The target was a Knr4/Smi1-like domain-containing protein.

Target sequence: MTDMFLEKFRALVPKYLEDEWQEEDGLPADELDAALAEHQFQVPPVLREFYLAVGGCEDIMEAYHYFWDPEELEVDDEGFLMFLEDEEEQFTWGFRVGDLSVPDPIVYRRNNARGQWKSEEGTFSEFVFDMFEWAFNDEDED

Starting minibinder sequence: SRKRALAVLKRFWPHLKSLSRILAEGEIDEKRLARTLKRIDRTMANNFMDPEVAKHNEAFVAEKAKEDAELAALMRRLFYAYRRANA

All structures and outcomes were computed rather than measured, with each effect judged by comparing predicted interfaces.

When R39K was applied to the starting binder, predicted binding went down. Arg39, in the binder's second helix, had rested against the target's Glu62 and Tyr66 and formed a salt bridge with Glu85. Lysine kept the packing but lost the bridge. Since both side chains are positive, arginine's longer reach and broad guanidinium group probably made the difference. The starting design remained the incumbent, the best design so far.

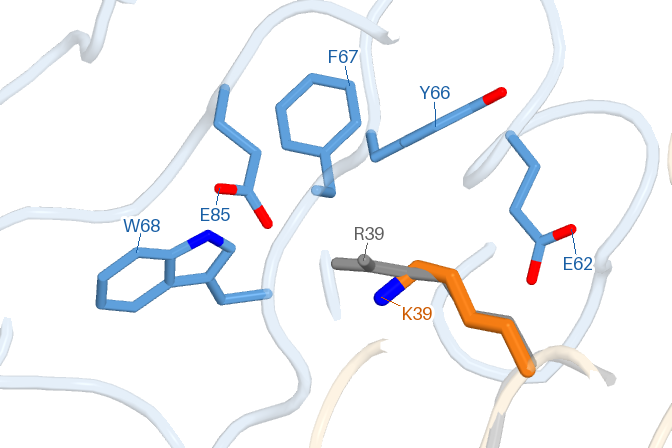
R39K near target Glu62, Tyr66 and Glu85, with the old side chain gray, the new one orange and target residues blue. Each close-up shows one of several predicted models, with close polar atoms joined by dashes; a bond that most other predictions lack is treated as absent in the text.

With A7T applied, binding was predicted to hold about level. Ala7, in the binder's first helix, had no lasting contact with the target, and the slightly larger threonine only grazed the target's Asp59. Its hydroxyl found no steady partner there, and the substitution was not kept.

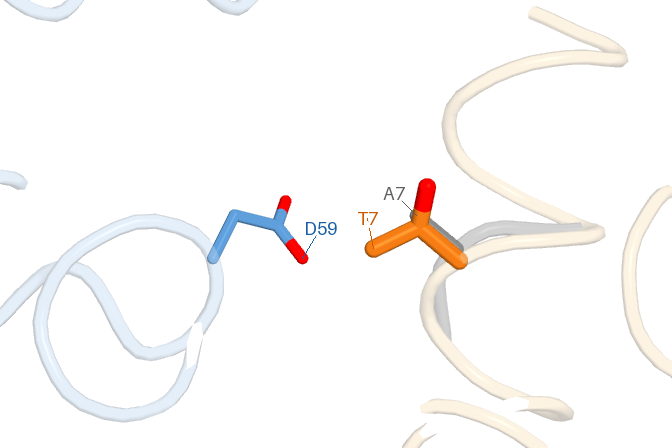
A7T beside target Asp59.

K38E left the design a weaker binder in the prediction. From the second helix, Lys38 had formed salt bridges with the target's Asp69, Glu71 and Glu72. Glutamate gave these up and merely brushed Asp69, while the binder's Arg32 stopped resting against target Glu89. A cluster of carboxylates favors a positive partner, so the charge reversal was the likely cause. Lys38 stayed.

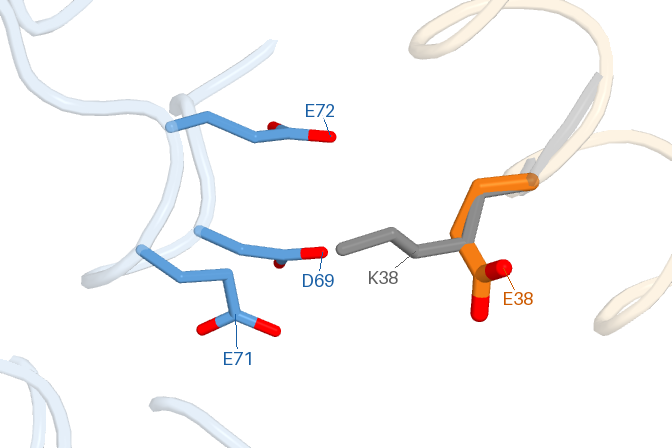
K38E with target Asp69, Glu71 and Glu72.

Relative to the incumbent, R39V greatly weakened the predicted association. The variant could not be placed on the target with confidence, so its contacts could not be read. Valine is short, uncharged and poorly suited to helices, and it plausibly could replace neither the binder arginine's bridge to target Glu85 nor its packing against Glu62 and Tyr66. It was discarded.

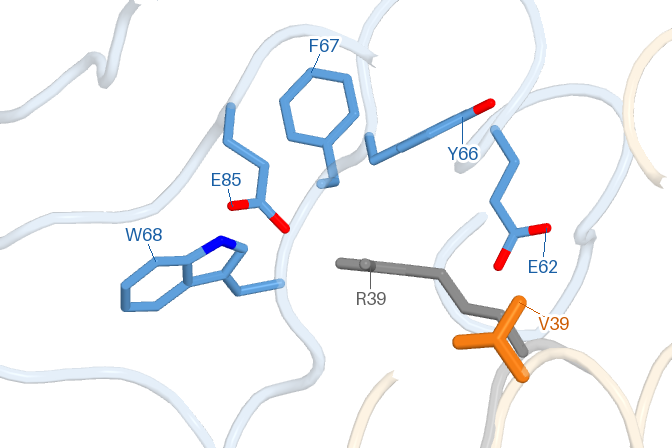
R39V with target Glu62, Tyr66 and Glu85.

The binding outlook for R11I was likely negative. Arg11, in the first helix, had lain against the target's Glu58 and Glu62 and formed salt bridges with both and with Asp59. Isoleucine made nonpolar contact with target Glu62 and Ala63 but could not pair with any charge. A new hydrogen bond from the binder's Asn47 to target Glu58 apparently did not make up the loss, and Arg11 was retained.

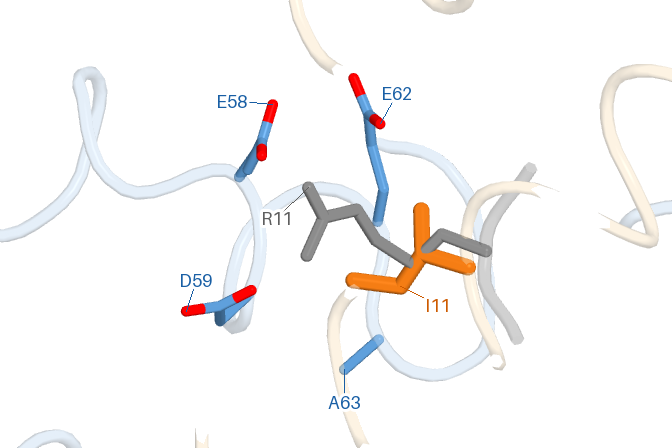
R11I among target Glu58, Asp59, Glu62 and Ala63.

When M49Q was applied, predicted binding went up. Position 49 lay in a binder loop, where neither methionine nor the more polar glutamine made steady contact with the target. The changes appeared elsewhere: the binder's Lys3 gained a salt bridge with target Asp140, Asn46 settled against target Glu58, and Asn47 hydrogen-bonded to that same glutamate. The binder's Arg32 lost its packing against target Glu89. The loop may have influenced how the helices were seated, but no direct contact explained the gain. This variant became the incumbent.

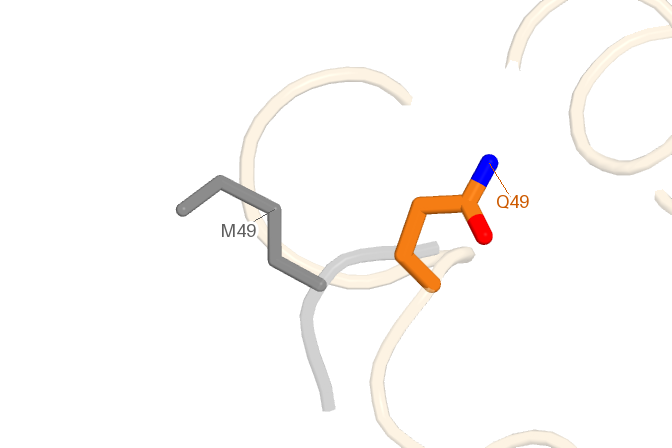
M49Q, with the old binder laid onto the new pose and no target residue near enough to be drawn.

With R39E applied, binding was expected to be sharply reduced. In place of arginine's packing and its bridge to target Glu85, glutamate brought a negative charge close to the target's Glu62, Asp69 and Glu72. The binder's Arg42 also lost its bridge to Glu62, and Ser18 its hydrogen bond to the backbone of target Glu87, although binder Arg11 and Pro14 gained contacts with target Tyr66. Repulsion probably compounded the loss of the arginine, which neither lysine nor valine had been able to replace. The incumbent stood.

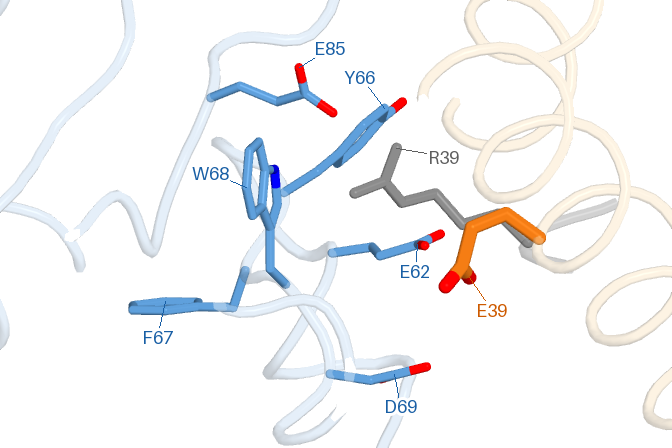
R39E with target Glu62, Tyr66, Asp69 and Glu85.

N46D made for a weaker predicted binder. Asn46, in the second helix, had leaned on the target's Glu58 and hydrogen-bonded to it. Aspartate has nearly the same shape, but it replaced a hydrogen-bond donor with a negative charge that probably repelled Glu58. The binder also lost the bonds from Lys3 to target Asp140, Arg42 to Glu62 and Asn47 to Glu58. New contacts with target Glu74 and Glu89 did not appear to compensate, and the substitution was dropped.

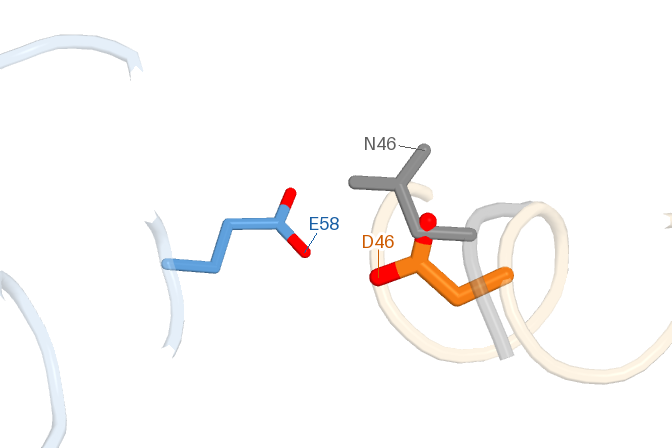
N46D beside target Glu58.

Compared with the incumbent, R42N weakened the modelled association. Arg42, a turn along the second helix from Arg39, had formed salt bridges with the target's Glu62 and Asp69. Asparagine made only a glancing contact with target Glu58, though the binder's Arg32 regained its packing against target Glu89. A short, neutral side chain seemed unable to span these acids as arginine had, so Arg42 stayed.

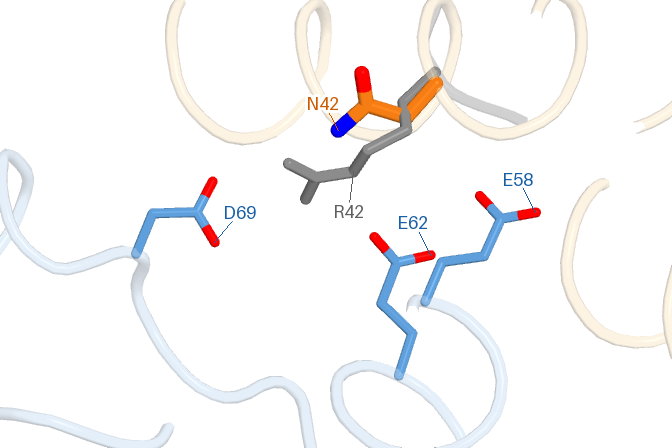
R42N with target Glu58, Glu62 and Asp69.

For P14N, the binding outlook was likely positive. Pro14, in the first helix, had simply rested against the target's Glu87. Asparagine hydrogen-bonded to both Glu87 and Tyr66 in the target's loops. The binder's Arg39 also gained a salt bridge with target Glu62, while Ser18 lost its bond to the Glu87 backbone. An amide probably suited this polar surface better than a proline ring, and removing proline may also have eased strain in the helix. The new incumbent carried both M49Q and P14N.

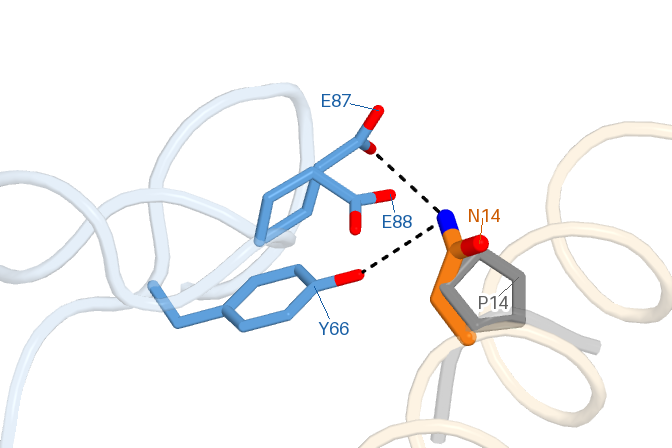
P14N with target Tyr66, Glu87 and Glu88.

When N57F was applied, predicted binding stayed essentially flat. Position 57 sat in the binder's third helix, and neither the amide nor the aromatic ring engaged the target. Elsewhere, the binder's Ser18 gained a hydrogen bond to target Glu89, while Asn14 lost its bond to Tyr66 and Arg39 its bridge to Glu62. These shifts had no clear net effect, and the substitution was not adopted.

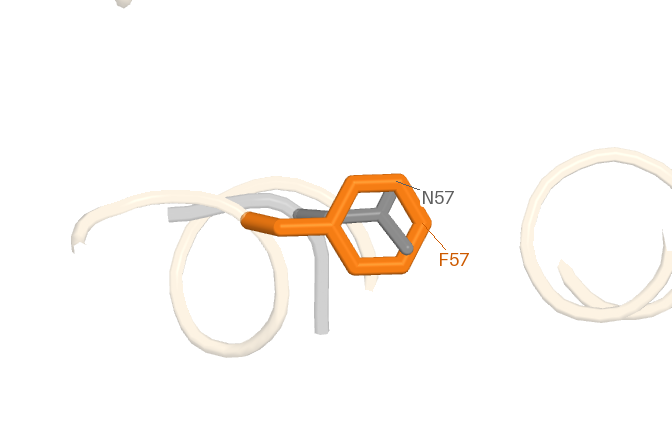
N57F, with no target residue close enough to be drawn.

With I22Y applied, binding was presumably reduced. Ile22, in the first helix, had no steady target contact, whereas tyrosine lay against the target's Glu89 and hydrogen-bonded to it. The binder's Ser18 also recovered its bond to the backbone of target Glu87. However, binder Arg21 lost its own bond to that backbone, Lys17 its salt bridge with target Glu88, and Asn14 its bond to target Tyr66. The bulky ring may have gained its contact by unsettling its neighbors, and it was not kept.

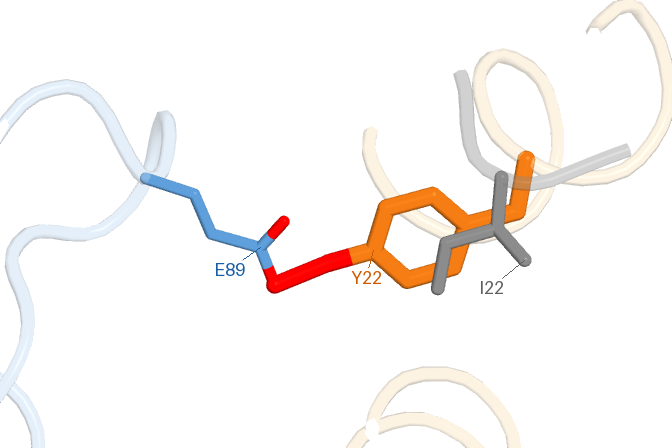
I22Y beside target Glu89.

R11K left the design a weaker binder, according to the prediction. Lysine kept arginine's packing and salt bridges with the target's Glu58 and Glu62 and also touched Tyr66, but it did not bridge to Asp59. The binder's Thr43 gained a hydrogen bond to target Glu58, while Arg4 lost its packing against Asp59 and Asn14 its bond to Tyr66. Taken with R11I, this suggested that the site favored a guanidinium group able to engage several carboxylates at once. The incumbent was unchanged.

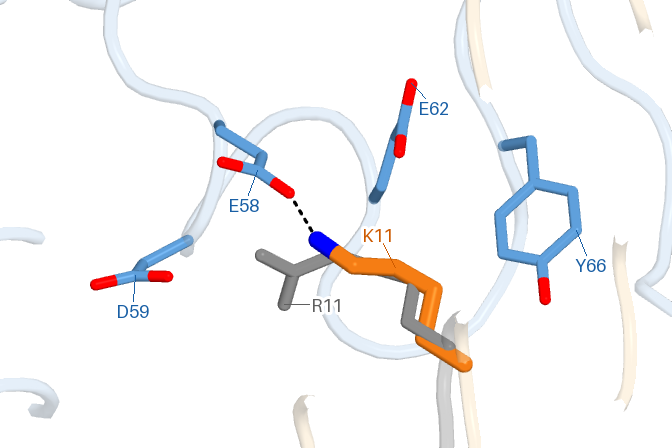
R11K with target Glu58, Asp59, Glu62 and Tyr66.

Against the incumbent, R42L weakened the computed association. Leucine lost the bridges to the target's Glu62 and Asp69 and only skimmed Glu58, and the binder's Lys38 lost its bridge to target Glu72. Leucine fits helices well, but like asparagine it offered these acids no positive charge, the probable reason for the decline. It was set aside.

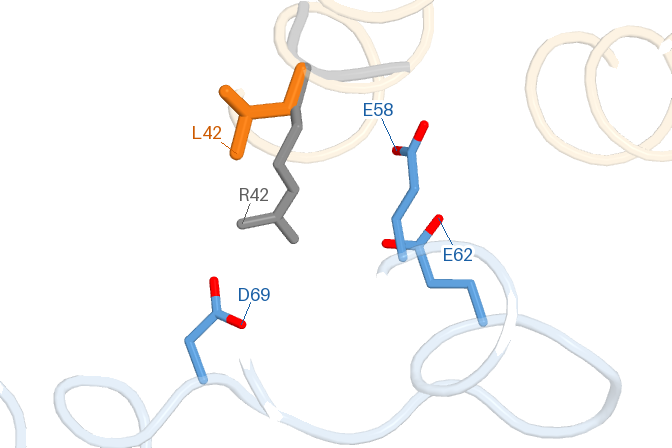
R42L near target Glu58, Glu62 and Asp69.

The binding outlook for K17S was likely neutral. Lys17, in the first helix, had formed a salt bridge with the target's Glu88, whereas serine made no steady contact. The binder's Arg21 also lost its bridge to Glu88, but Ser18 and Arg32 gained contacts with target Glu89. Those gains may have offset the losses, or the Glu88 bridges may have contributed little. The incumbent kept Lys17.

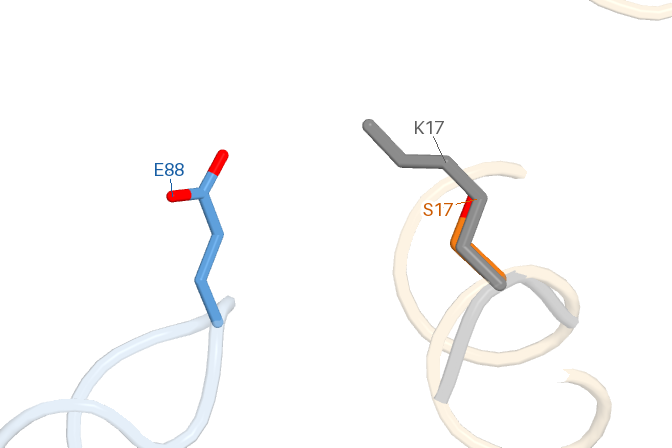
K17S beside target Glu88.

When K3Y was applied, predicted binding hardly moved. Lys3, near the start of the first helix, had formed a salt bridge with the target's Asp140, which tyrosine touched only lightly. That aspartate lay near the end of the target chain, where an exposed, possibly mobile ion pair may be worth little. The substitution was not carried forward.

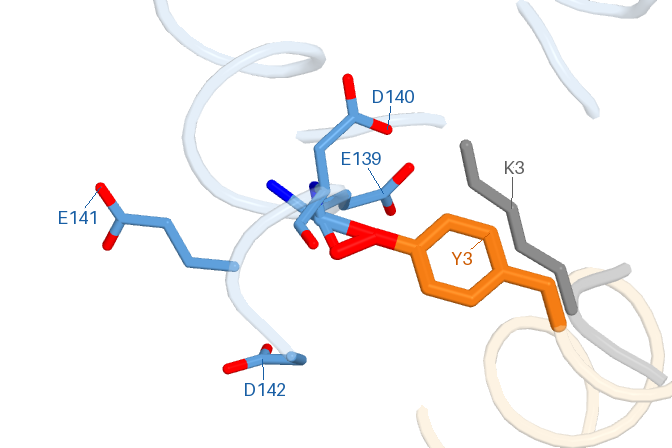
K3Y near target Glu139, Asp140, Glu141 and Asp142.

With R42I applied, binding was predicted to be reduced. Isoleucine behaved as leucine had: the bridges to target Glu62 and Asp69 disappeared, only a faint contact with Glu58 was made, and the binder's Lys38 lost its bridge to target Glu72. Polar and nonpolar replacements had thus fared alike, pointing to the loss of arginine's charge and reach as the shared cause. The incumbent was retained.

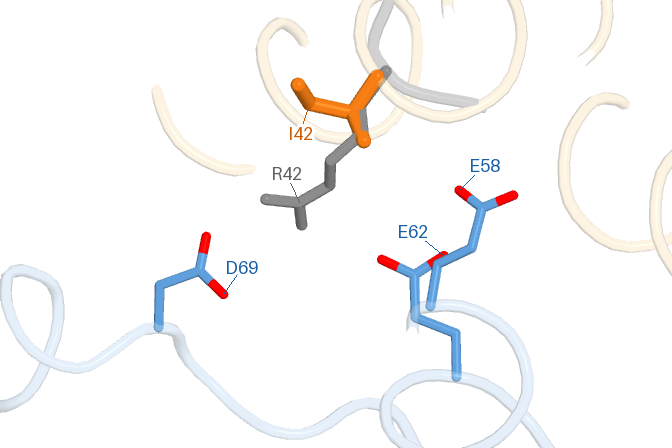
R42I with target Glu58, Glu62 and Asp69.

The best design overall carried M49Q and P14N. It had a confidently modelled interface and was predicted to bind far better than the starting design.

Final sequence: SRKRALAVLKRFWNHLKSLSRILAEGEIDEKRLARTLKRIDRTMANNFQDPEVAKHNEAFVAEKAKEDAELAALMRRLFYAYRRANA

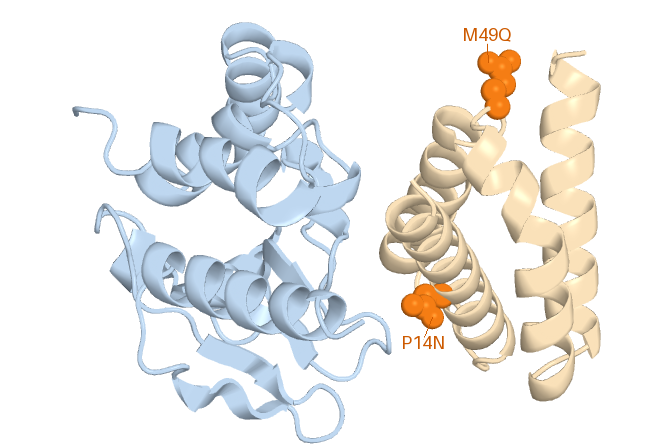
The final complex, with the target pale blue, the binder pale orange and the side chains that differ from the start as orange spheres.

Against this acidic surface, the predictions favored long, positive side chains on the binder's first two helices. Arg11 served the target's Glu58, Asp59 and Glu62, and Arg39 reached Glu62 and Glu85 while lying against Tyr66; even lysine fell short at both positions. Binder Arg42 paired with target Glu62 and Asp69, and Lys38 with Asp69, Glu71 and Glu72. Binder Arg4, His15, Arg21, Lys31, Arg32 and Arg35 also contacted the target, but their importance went untested.

Beyond charge, the predictions favored a hydrogen-bonding asparagine at binder position 14, facing target Tyr66 and Glu87, and glutamine at loop position 49, whose benefit seemed indirect. Binder positions 3, 7, 17 and 57 tolerated the substitutions tried without improving. The changes to avoid in the binder, on these predictions, were acids at 38, 39 or 46, shorter uncharged side chains at 11, 39 or 42, and a bulky tyrosine at 22, whose new contact came with the loss of established ones.